Minibinder design against a staphylococcal phage head closure protein

The site posed a problem of mixed chemistry: a patch crowded with positive charge, set around one large aromatic ring. Arg8, Arg15, Arg62, Arg64, Lys32 and Lys65 of the target supply the charge, while Trp34, with Ile30, Ala31 and Pro33 nearby, offers greasy surface. Asn6 adds a polar spot, and Phe5 and Glu18 lie at the margin. A binder here has to answer the arginines and cover the tryptophan at the same time, using neighboring side chains.

The target was the phage head closure protein from Staphylococcaceae, possibly a single domain of it. Structures and binding effects alike were computed; nothing was measured in the laboratory.

Target sequence: MAYHFNTRIEIIEERESEGPEAGGTEQVVIAKPWADIKTMKGTEYDLWQLTANEQPIRFIIRYRKGINTTMEIRYDNKTYNIKSVANDDGKNETITLFASTVQ

The starting binder was a 79-residue protein of three helices. In its model, helix 3 supplied most of the interface. Asp62 and Asp69 formed salt bridges with the target's Arg62, Glu63 formed one with Arg8, and Tyr66 lay against Trp34. Helix 1 contributed His3, also against Trp34. Each mutant below was compared with the working design, meaning the best version up to that point.

Starting binder sequence: GPHDDFEFFFFNFSKKTIKMLLKVLKPLIKMVKKILKKFSKKKKKKDKKAKKIVIKLENALDELFYLKDKLKHILKKQQ

Structure prediction before any mutation:
Amino acid sequence: MAYHFNTRIEIIEERESEGPEAGGTEQVVIAKPWADIKTMKGTEYDLWQLTANEQPIRFIIRYRKGINTTMEIRYDNKTYNIKSVANDDGKNETITLFASTVQ
Amino acid sequence: GPHDDFEFFFFNFSKKTIKMLLKVLKPLIKMVKKILKKFSKKKKKKDKKAKKIVIKLENALDELFYLKDKLKHILKKQQ
């Protein structure tokens, strides 16, 4: 099945602010990959135990290391929390980022 | 959007021109992959400069694959 990597997304890592006045975190954009975006089916809501307020999306990008569930995705003026990262079929070709945001 | 503009621009290119662009693009992708492999070895040695370069090369490679896929798609539509 062919993917269509036609949508730009941003992958964001939250890092601690440095300096004498640091008391919070800052967001760092670590990648701006092209993604294929898939909506979730109802059965997938049950598997991930999502509430009705959560809006899930799958982001499929070309394989790269270093993406984990502590990171976020910015897309369409919304920020999504990454729930899981899957190496599709273990082939190091694409990864699927399962993510959600609260409406 | 920007995707529509890209396809519209290249849709007027001849099939021959698109094939030539792909012939240049494919070796470039192979070269970037080779360079990425070299800097990935340095990243394993905990070199902070190598980590930054790997990220930039991964981003560049993603852009090159995007271009290749778009050119192949346009070529397929012209057939």

1. The first mutant combined Pro2Glu and His3Asn, both near the start of helix 1. Pro2 had no steady contact with the target, while His3 packed against Trp34. The pair was predicted to improve binding by a wide margin, and both changes were carried forward. In the model, Glu2 formed a salt bridge with Arg8 and lay against Trp34, while Asn3 packed on both Asn6 and Trp34. Placing an acid beside a basic residue may have helped, but the two changes came together and cannot be credited separately.

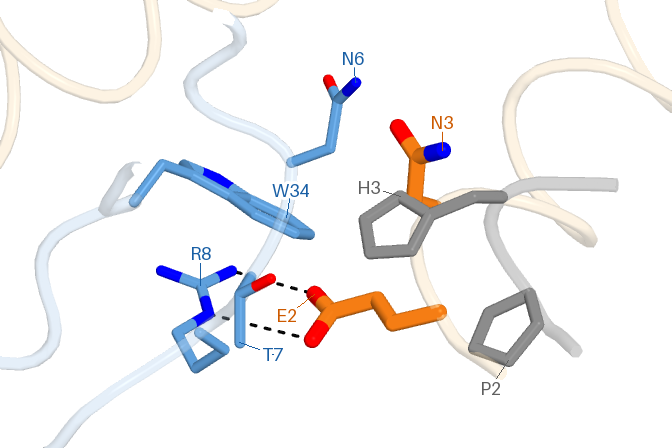
Pro2Glu and His3Asn, with the old side chains in gray, the new ones in orange, and target residues Asn6, Thr7, Arg8 and Trp34 in blue. The close-ups each come from a single predicted structure, whose polar contacts are dashed; the description keeps to bonds found in a majority of the models.

2. Next came Glu2Tyr with Glu58Tyr. Glu2 held the salt bridge with Arg8 and the packing on Trp34 just described. Glu58, on helix 3, packed on Arg64, formed a salt bridge with it, and hydrogen-bonded to the backbone of Lys65. The calculation saw practically no difference, and the working design stayed as it was. Tyr2 made no steady contact, whereas Tyr58 packed on Arg64 and Lys65. That broad aromatic contact may have made up for the lost charge pairing, though the contacts do not settle the matter.

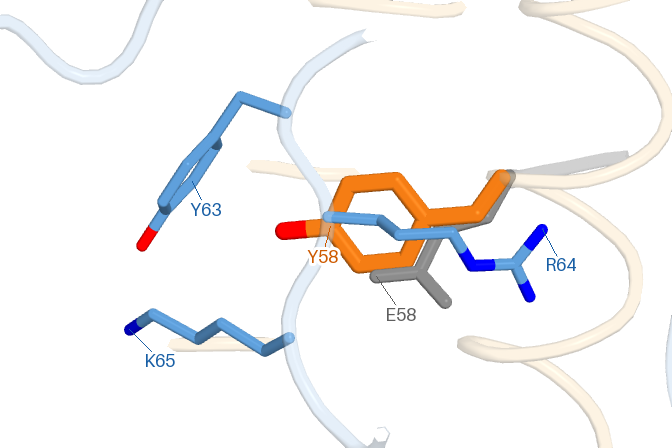
Glu58Tyr beside target residues Tyr63, Arg64 and Lys65.

3. This mutant carried Ser40Glu, on helix 2, and Asn59Asp, on helix 3. Ser40 had no steady target contact. Asn59 packed on Ala31 and hydrogen-bonded to Arg64 and to the backbone of Ile30. The mutant came out ahead in the prediction, and both changes joined the working design. Asp59 kept its packing on Ala31, hydrogen-bonded to the backbone of Lys32, and formed a salt bridge with Arg64; Glu40 only grazed Lys65. The new negative charge facing Arg64 is a plausible source of the gain, but Ser40Glu was not tested apart from it. One apparent cost was that the binder's Lys51 now sat close to Arg15, a like charge.

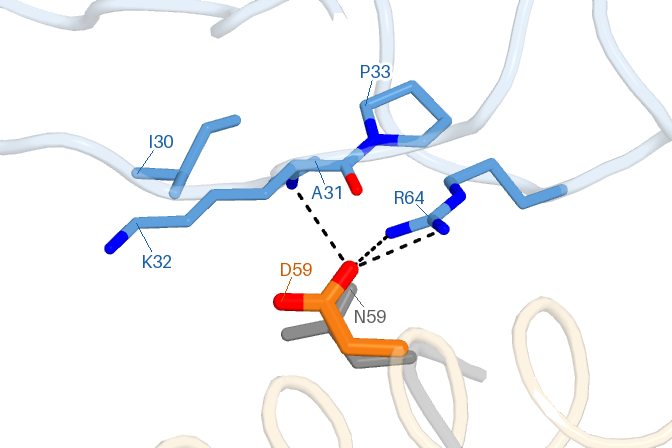
Asn59Asp among target residues Ile30, Ala31, Lys32, Pro33 and Arg64.

4. Phe65Tyr and Tyr66His were then made together, on neighboring positions of helix 3. Phe65 packed on the target's Arg62, and Tyr66 on Trp34. This pair was disfavored by the calculation, and neither change was kept. Tyr65 still packed on Arg62. His66 still packed on Trp34 and added a hydrogen bond to the backbone of Phe5, yet Asn3 lost its packing on Trp34. Histidine's smaller ring may have covered the tryptophan less well, although this mutant alone could not separate the two changes.

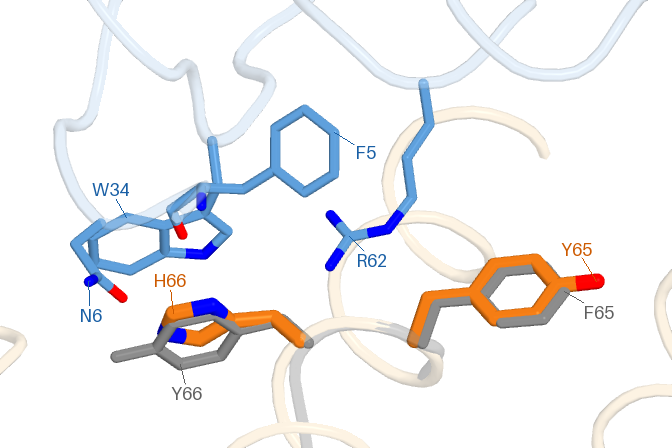
Tyr66His and Phe65Tyr near target residues Phe5, Asn6, Trp34 and Arg62.

5. Asn3Tyr was paired with Lys70Ser. Asn3 packed on Asn6 and Trp34, and Lys70, near the end of helix 3, hydrogen-bonded to Asn6. Together they were predicted to impair binding severely, so the working design stood. Tyr3 made only slight contact with the target's His4, and Ser70 had no steady contact. Glu2 also lost its salt bridge with Arg8, while Glu63 gained packing on Trp34. The bulk of tyrosine may have been poorly accommodated at position 3, but the share of each change is unknown.

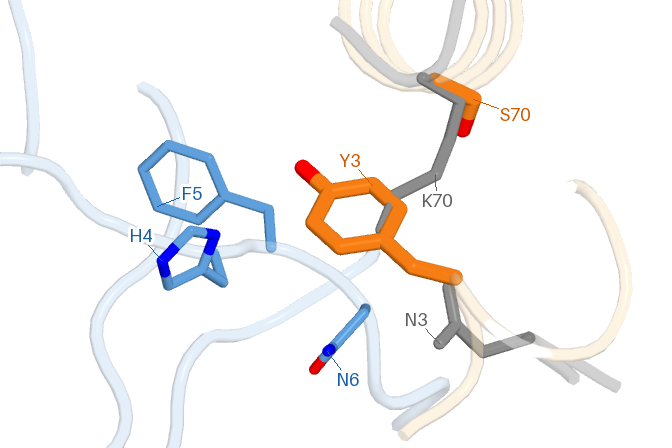
Asn3Tyr and Lys70Ser near target residues His4, Phe5 and Asn6, with the old binder laid onto the new pose.

6. Lys51Tyr and Lys70Gln both fell on helix 3. Lys51 sat uncomfortably close to Arg15, and Lys70 hydrogen-bonded to Asn6. The mutant came out behind in the prediction and was set aside. Gln70 kept the hydrogen bond to Asn6, and Tyr51 just brushed Arg15. Removing a like charge from beside an arginine would ordinarily be expected to help, so the result is not readily explained. The one visible loss was Asn3's packing on Trp34.

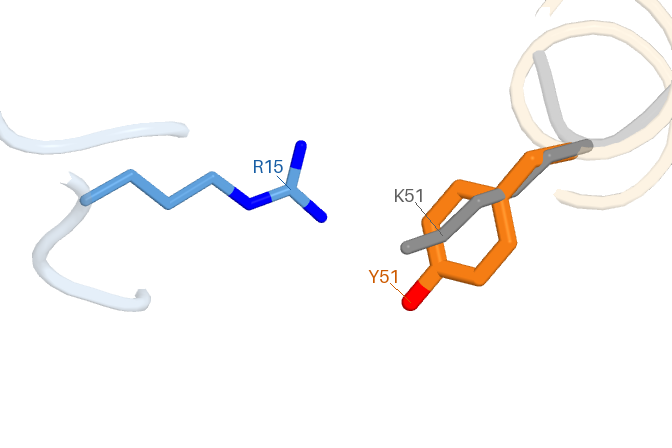
Lys51Tyr beside target residue Arg15.

7. Asp62Asn and Phe65Leu were tested together. Asp62 was among the busiest residues of helix 3: it packed on Pro33, hydrogen-bonded to the backbone of Trp34, and formed a salt bridge with the target's Arg62. Phe65 packed on that same arginine. The calculation disfavored the mutant strongly, and the working design was unchanged. The model did not settle on a dependable arrangement, so new contacts cannot be read from it. Asparagine has no charge with which to answer Arg62, which may account for part of the loss.

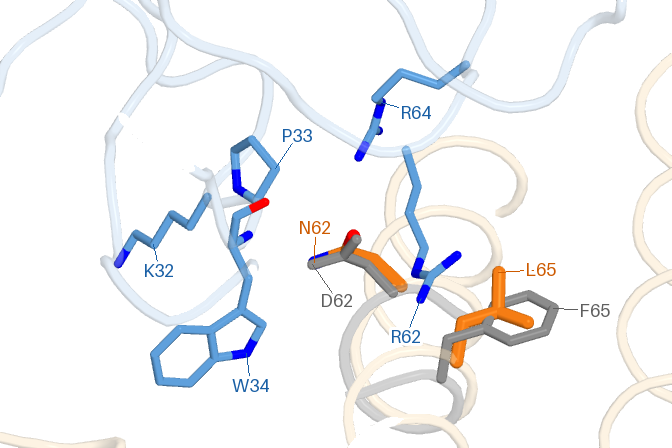
Asp62Asn and Phe65Leu around target residues Lys32, Pro33, Trp34, Arg62 and Arg64.

8. Glu58Val came with Phe65Lys. At this stage Glu58 packed on Arg64, and Phe65 on Arg62. Predicted binding was essentially level with the working design, which was retained. Val58 still packed on Arg64, and Lys65 of the binder still packed on Arg62 despite the like charge. Elsewhere, Asn3 lost its packing on Trp34 and Asp59 its packing on Ala31, while Lys51 no longer crowded Arg15. These small shifts may have balanced out, but the contacts do not show it clearly.

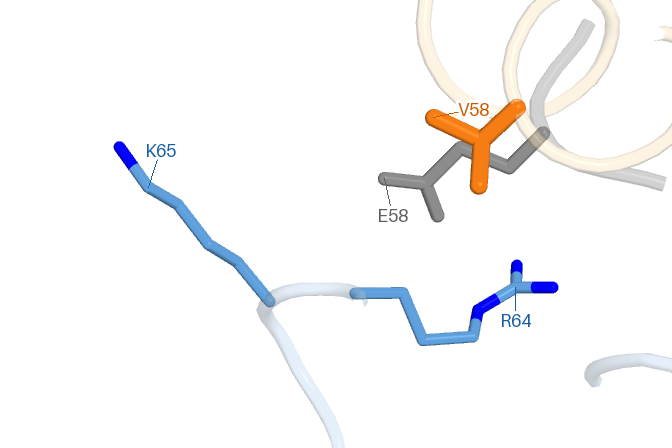
Glu58Val beside target residues Arg64 and Lys65.

9. Here Tyr66His was made alone. Tyr66 packed on Trp34, as before. On its own the change was predicted to impair binding, and tyrosine stayed. His66 again packed on Trp34 and hydrogen-bonded to the backbone of Phe5, but Asp59 lost its packing on Ala31. The added hydrogen bond evidently did not compensate in the calculation; the smaller ring of histidine is a likely reason.

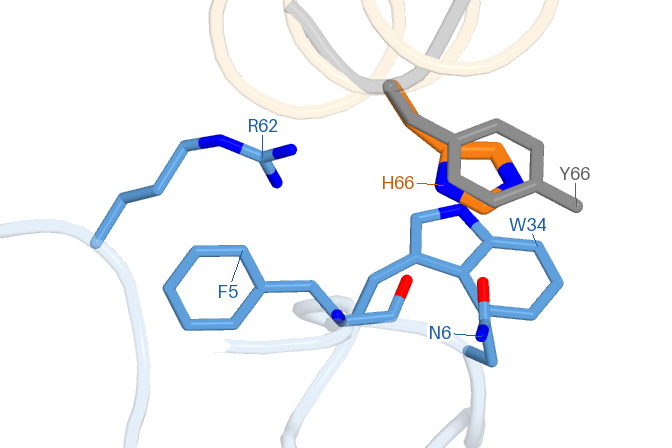
Tyr66His near target residues Phe5, Asn6, Trp34 and Arg62.

10. Asp62Ser was joined with Tyr66Phe. Asp62 held its salt bridge with Arg62, its hydrogen bond to the backbone of Trp34 and its packing on Pro33; Tyr66 covered Trp34. The mutant fell far behind in the prediction, and neither change was adopted. Once more the model gave no trustworthy placement of the new side chains. Serine, small and uncharged, could not replace the salt bridge, a plausible cause of harm. Whether losing tyrosine's hydroxyl mattered as well cannot be told from this pair.

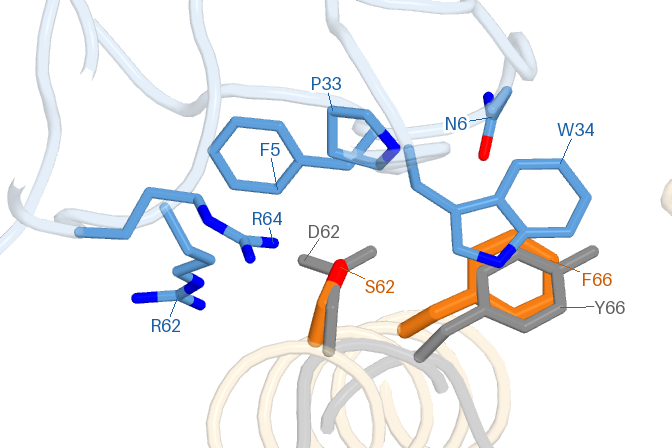
Tyr66Phe and Asp62Ser around target residues Phe5, Asn6, Pro33, Trp34, Arg62 and Arg64.

11. Asn3Gln and Glu40Gly followed. Asn3 packed on Asn6 and Trp34, while Glu40 made only marginal contact with Lys65. The calculation disfavored the pair, and the working design kept Asn3 and Glu40. Gln3 touched Asn6 and Trp34 only lightly, and Gly40 had no steady contact. Lys51 also moved out of Arg15's vicinity. The longer glutamine may have fitted less snugly than asparagine, but the effect of Glu40Gly is mixed in.

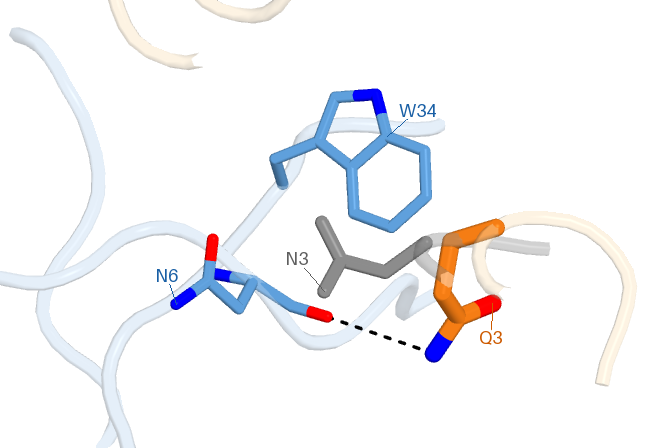
Asn3Gln beside target residues Asn6 and Trp34.

12. Glu2Tyr returned, this time with Ile55Val. Glu2 formed its salt bridge with Arg8 and packed on Trp34; Ile55, on helix 3, packed on Ile30. Binding was predicted to be weaker, and both original residues remained. Tyr2 had no steady contact and Val55 made only faint contact with Ile30, although Glu63 gained packing on Trp34. Valine is smaller than isoleucine and may have filled the space beside Ile30 less completely, but the loss of Glu2's contacts could also have contributed.

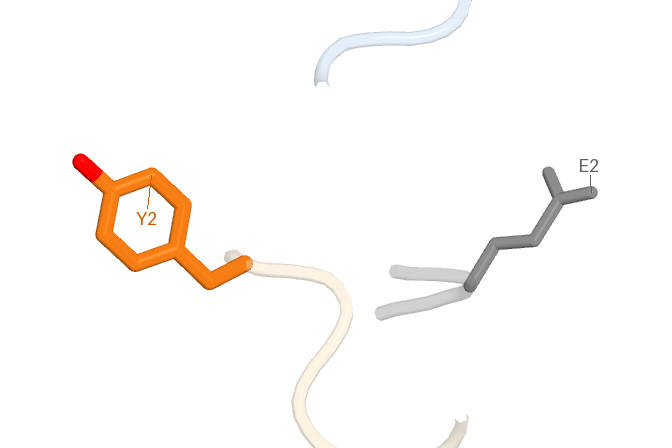
Glu2Tyr, with the old binder laid onto the new pose and no target residue close enough to be drawn.

13. Ile55Val was next combined with Glu63Gln. Ile55 packed on Ile30, and Glu63 paired a salt bridge with Arg8 and a hydrogen bond to Trp34. The mutant was predicted to impair binding by a large margin and was not carried forward. No reliable pose emerged, leaving the new contacts undefined. Glutamine is close to glutamate in size but lacks its charge, so a lost ionic partner for Arg8 may explain some of the damage.

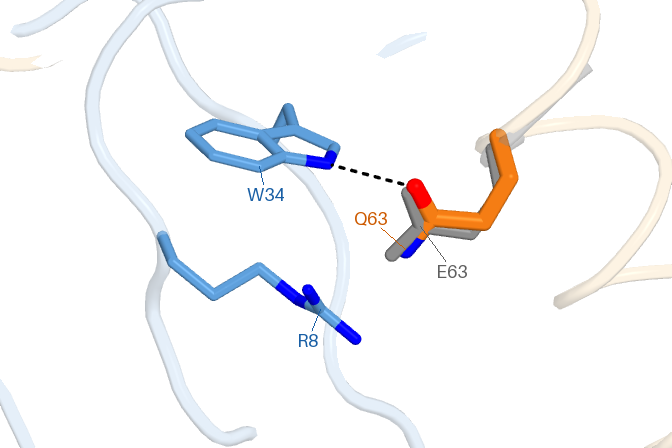
Glu63Gln beside target residues Arg8 and Trp34.

14. Phe65Tyr was tried again, now with Asp69Gln. Phe65 packed on the target's Arg62, and Asp69 formed a salt bridge with it. The pair came out behind in the prediction, so the working design was left alone. Tyr65 kept the packing, whereas Gln69 scarcely reached Arg62; Lys51 also ceased to crowd Arg15. Losing the negative charge at position 69 is a reasonable explanation, though not an isolated one.

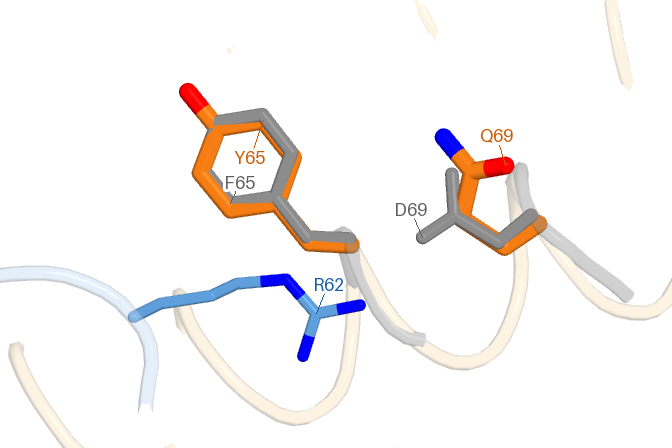
Asp69Gln and Phe65Tyr beside target residue Arg62.

15. Phe10Leu was a single change on helix 1, at a position with no steady target contact. It was favored by the calculation, and leucine entered the working design. Leu10 made no steady target contact either, so the interface does not explain the gain. An effect on the binder's own packing is possible but was not shown.

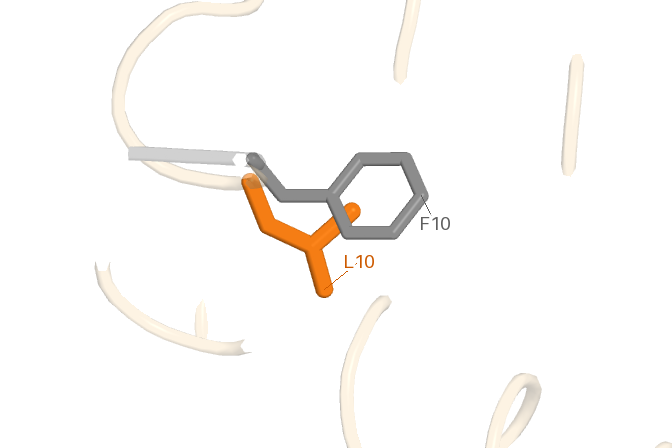
Phe10Leu, with no target residue close enough to be drawn.

16. Tyr66His was repeated on the version carrying Leu10. Tyr66 still packed on Trp34. The change was again predicted to impair binding, and Tyr66 was kept. His66 showed the same packing on Trp34 and the same hydrogen bond to the backbone of Phe5. As before, a smaller aromatic surface against the tryptophan is the simplest likely reason.

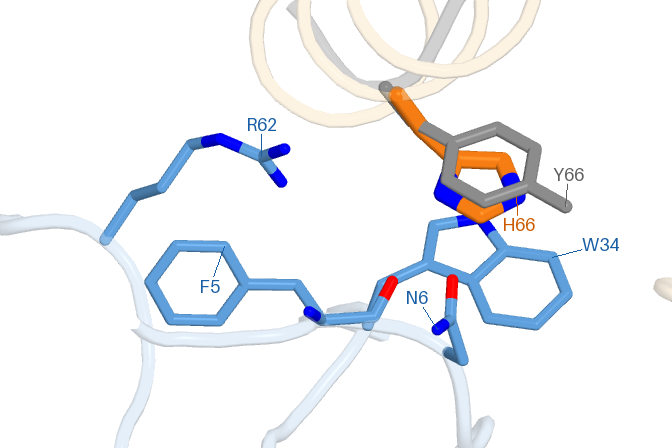
Tyr66His on the Leu10 version, near target residues Phe5, Asn6, Trp34 and Arg62.

17. Tyr66His was then joined by Ile74Val, near the end of helix 3. Tyr66 packed on Trp34; Ile74 had no steady target contact. The mutant was strongly disfavored by the calculation, and the working design did not change. His66 made its familiar contacts, and Val74 made no steady ones. Because Tyr66His alone had cost less on this same background, Ile74Val probably added to the harm, but the target contacts do not show how.

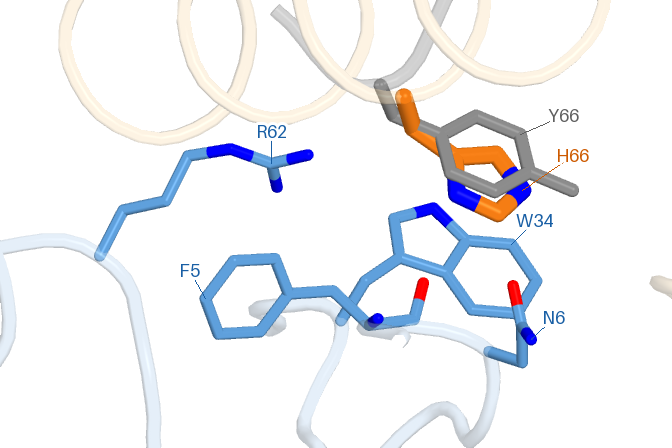
Tyr66His in the mutant that also carried Ile74Val, near target residues Phe5, Asn6, Trp34 and Arg62.

The best design overall was therefore the version reached with Phe10Leu. It differed from the start by Pro2Glu, His3Asn, Phe10Leu, Ser40Glu and Asn59Asp, and its predicted binding was far better than that of the starting binder.

Final binder sequence: GENDDFEFFLFNFSKKTIKMLLKVLKPLIKMVKKILKKFEKKKKKKDKKAKKIVIKLEDALDELFYLKDKLKHILKKQQ

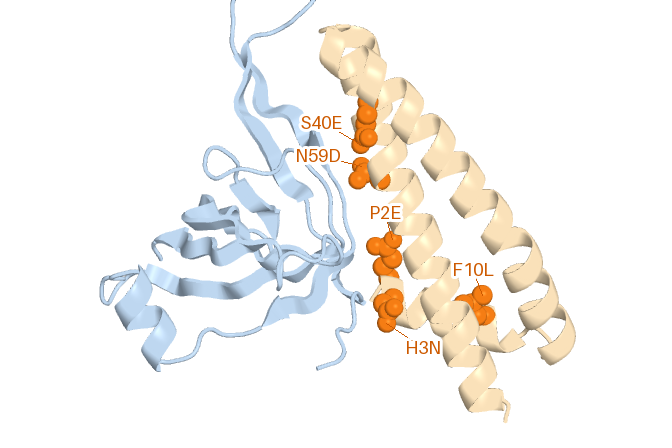
The whole final complex, with the target in pale blue, the binder in pale orange, and side chains that differ from the start shown as orange spheres.

What this target wants from a binder

The predictions favor a third helix that meets the target's arginines with acids and its tryptophan with a full-sized aromatic ring. Asp62 appears central: both mutants that replaced it, with asparagine or serine, lost heavily, although each carried a second change. Glu63 toward Arg8 and Asp69 toward Arg62 also seem best left acidic, on the evidence of one paired mutant each. Asp59 toward Arg64 belonged to a pair that gained.

At position 66, tyrosine against Trp34 is the best-supported choice, since histidine alone lost twice; phenylalanine was never tested by itself. Ile55 suits the greasy spot at Ile30, and shortening it to valine is best avoided, though both tests included another change. On helix 1, a compact polar asparagine at position 3 is favored over tyrosine or glutamine, again with partners involved. Glu2 makes sensible contacts with Arg8, but its replacement was neutral in one pair and unfavorable in another, so its importance is uncertain.

Some positions looked more forgiving. Tyrosine or valine at 58 left predicted binding about level in paired mutants, so packing on Arg64 may matter more there than charge. Position 65 packed on Arg62 as phenylalanine, tyrosine or lysine, with no clear ranking among them. Lys70 can give way to glutamine without losing the hydrogen bond to Asn6, but that mutant still came out behind. Lys51, close to Arg15, looks like a flaw, yet tyrosine there did not bring a gain. Finally, Phe10Leu and Ile74Val are reminders that residues with no steady target contact can still shift the prediction.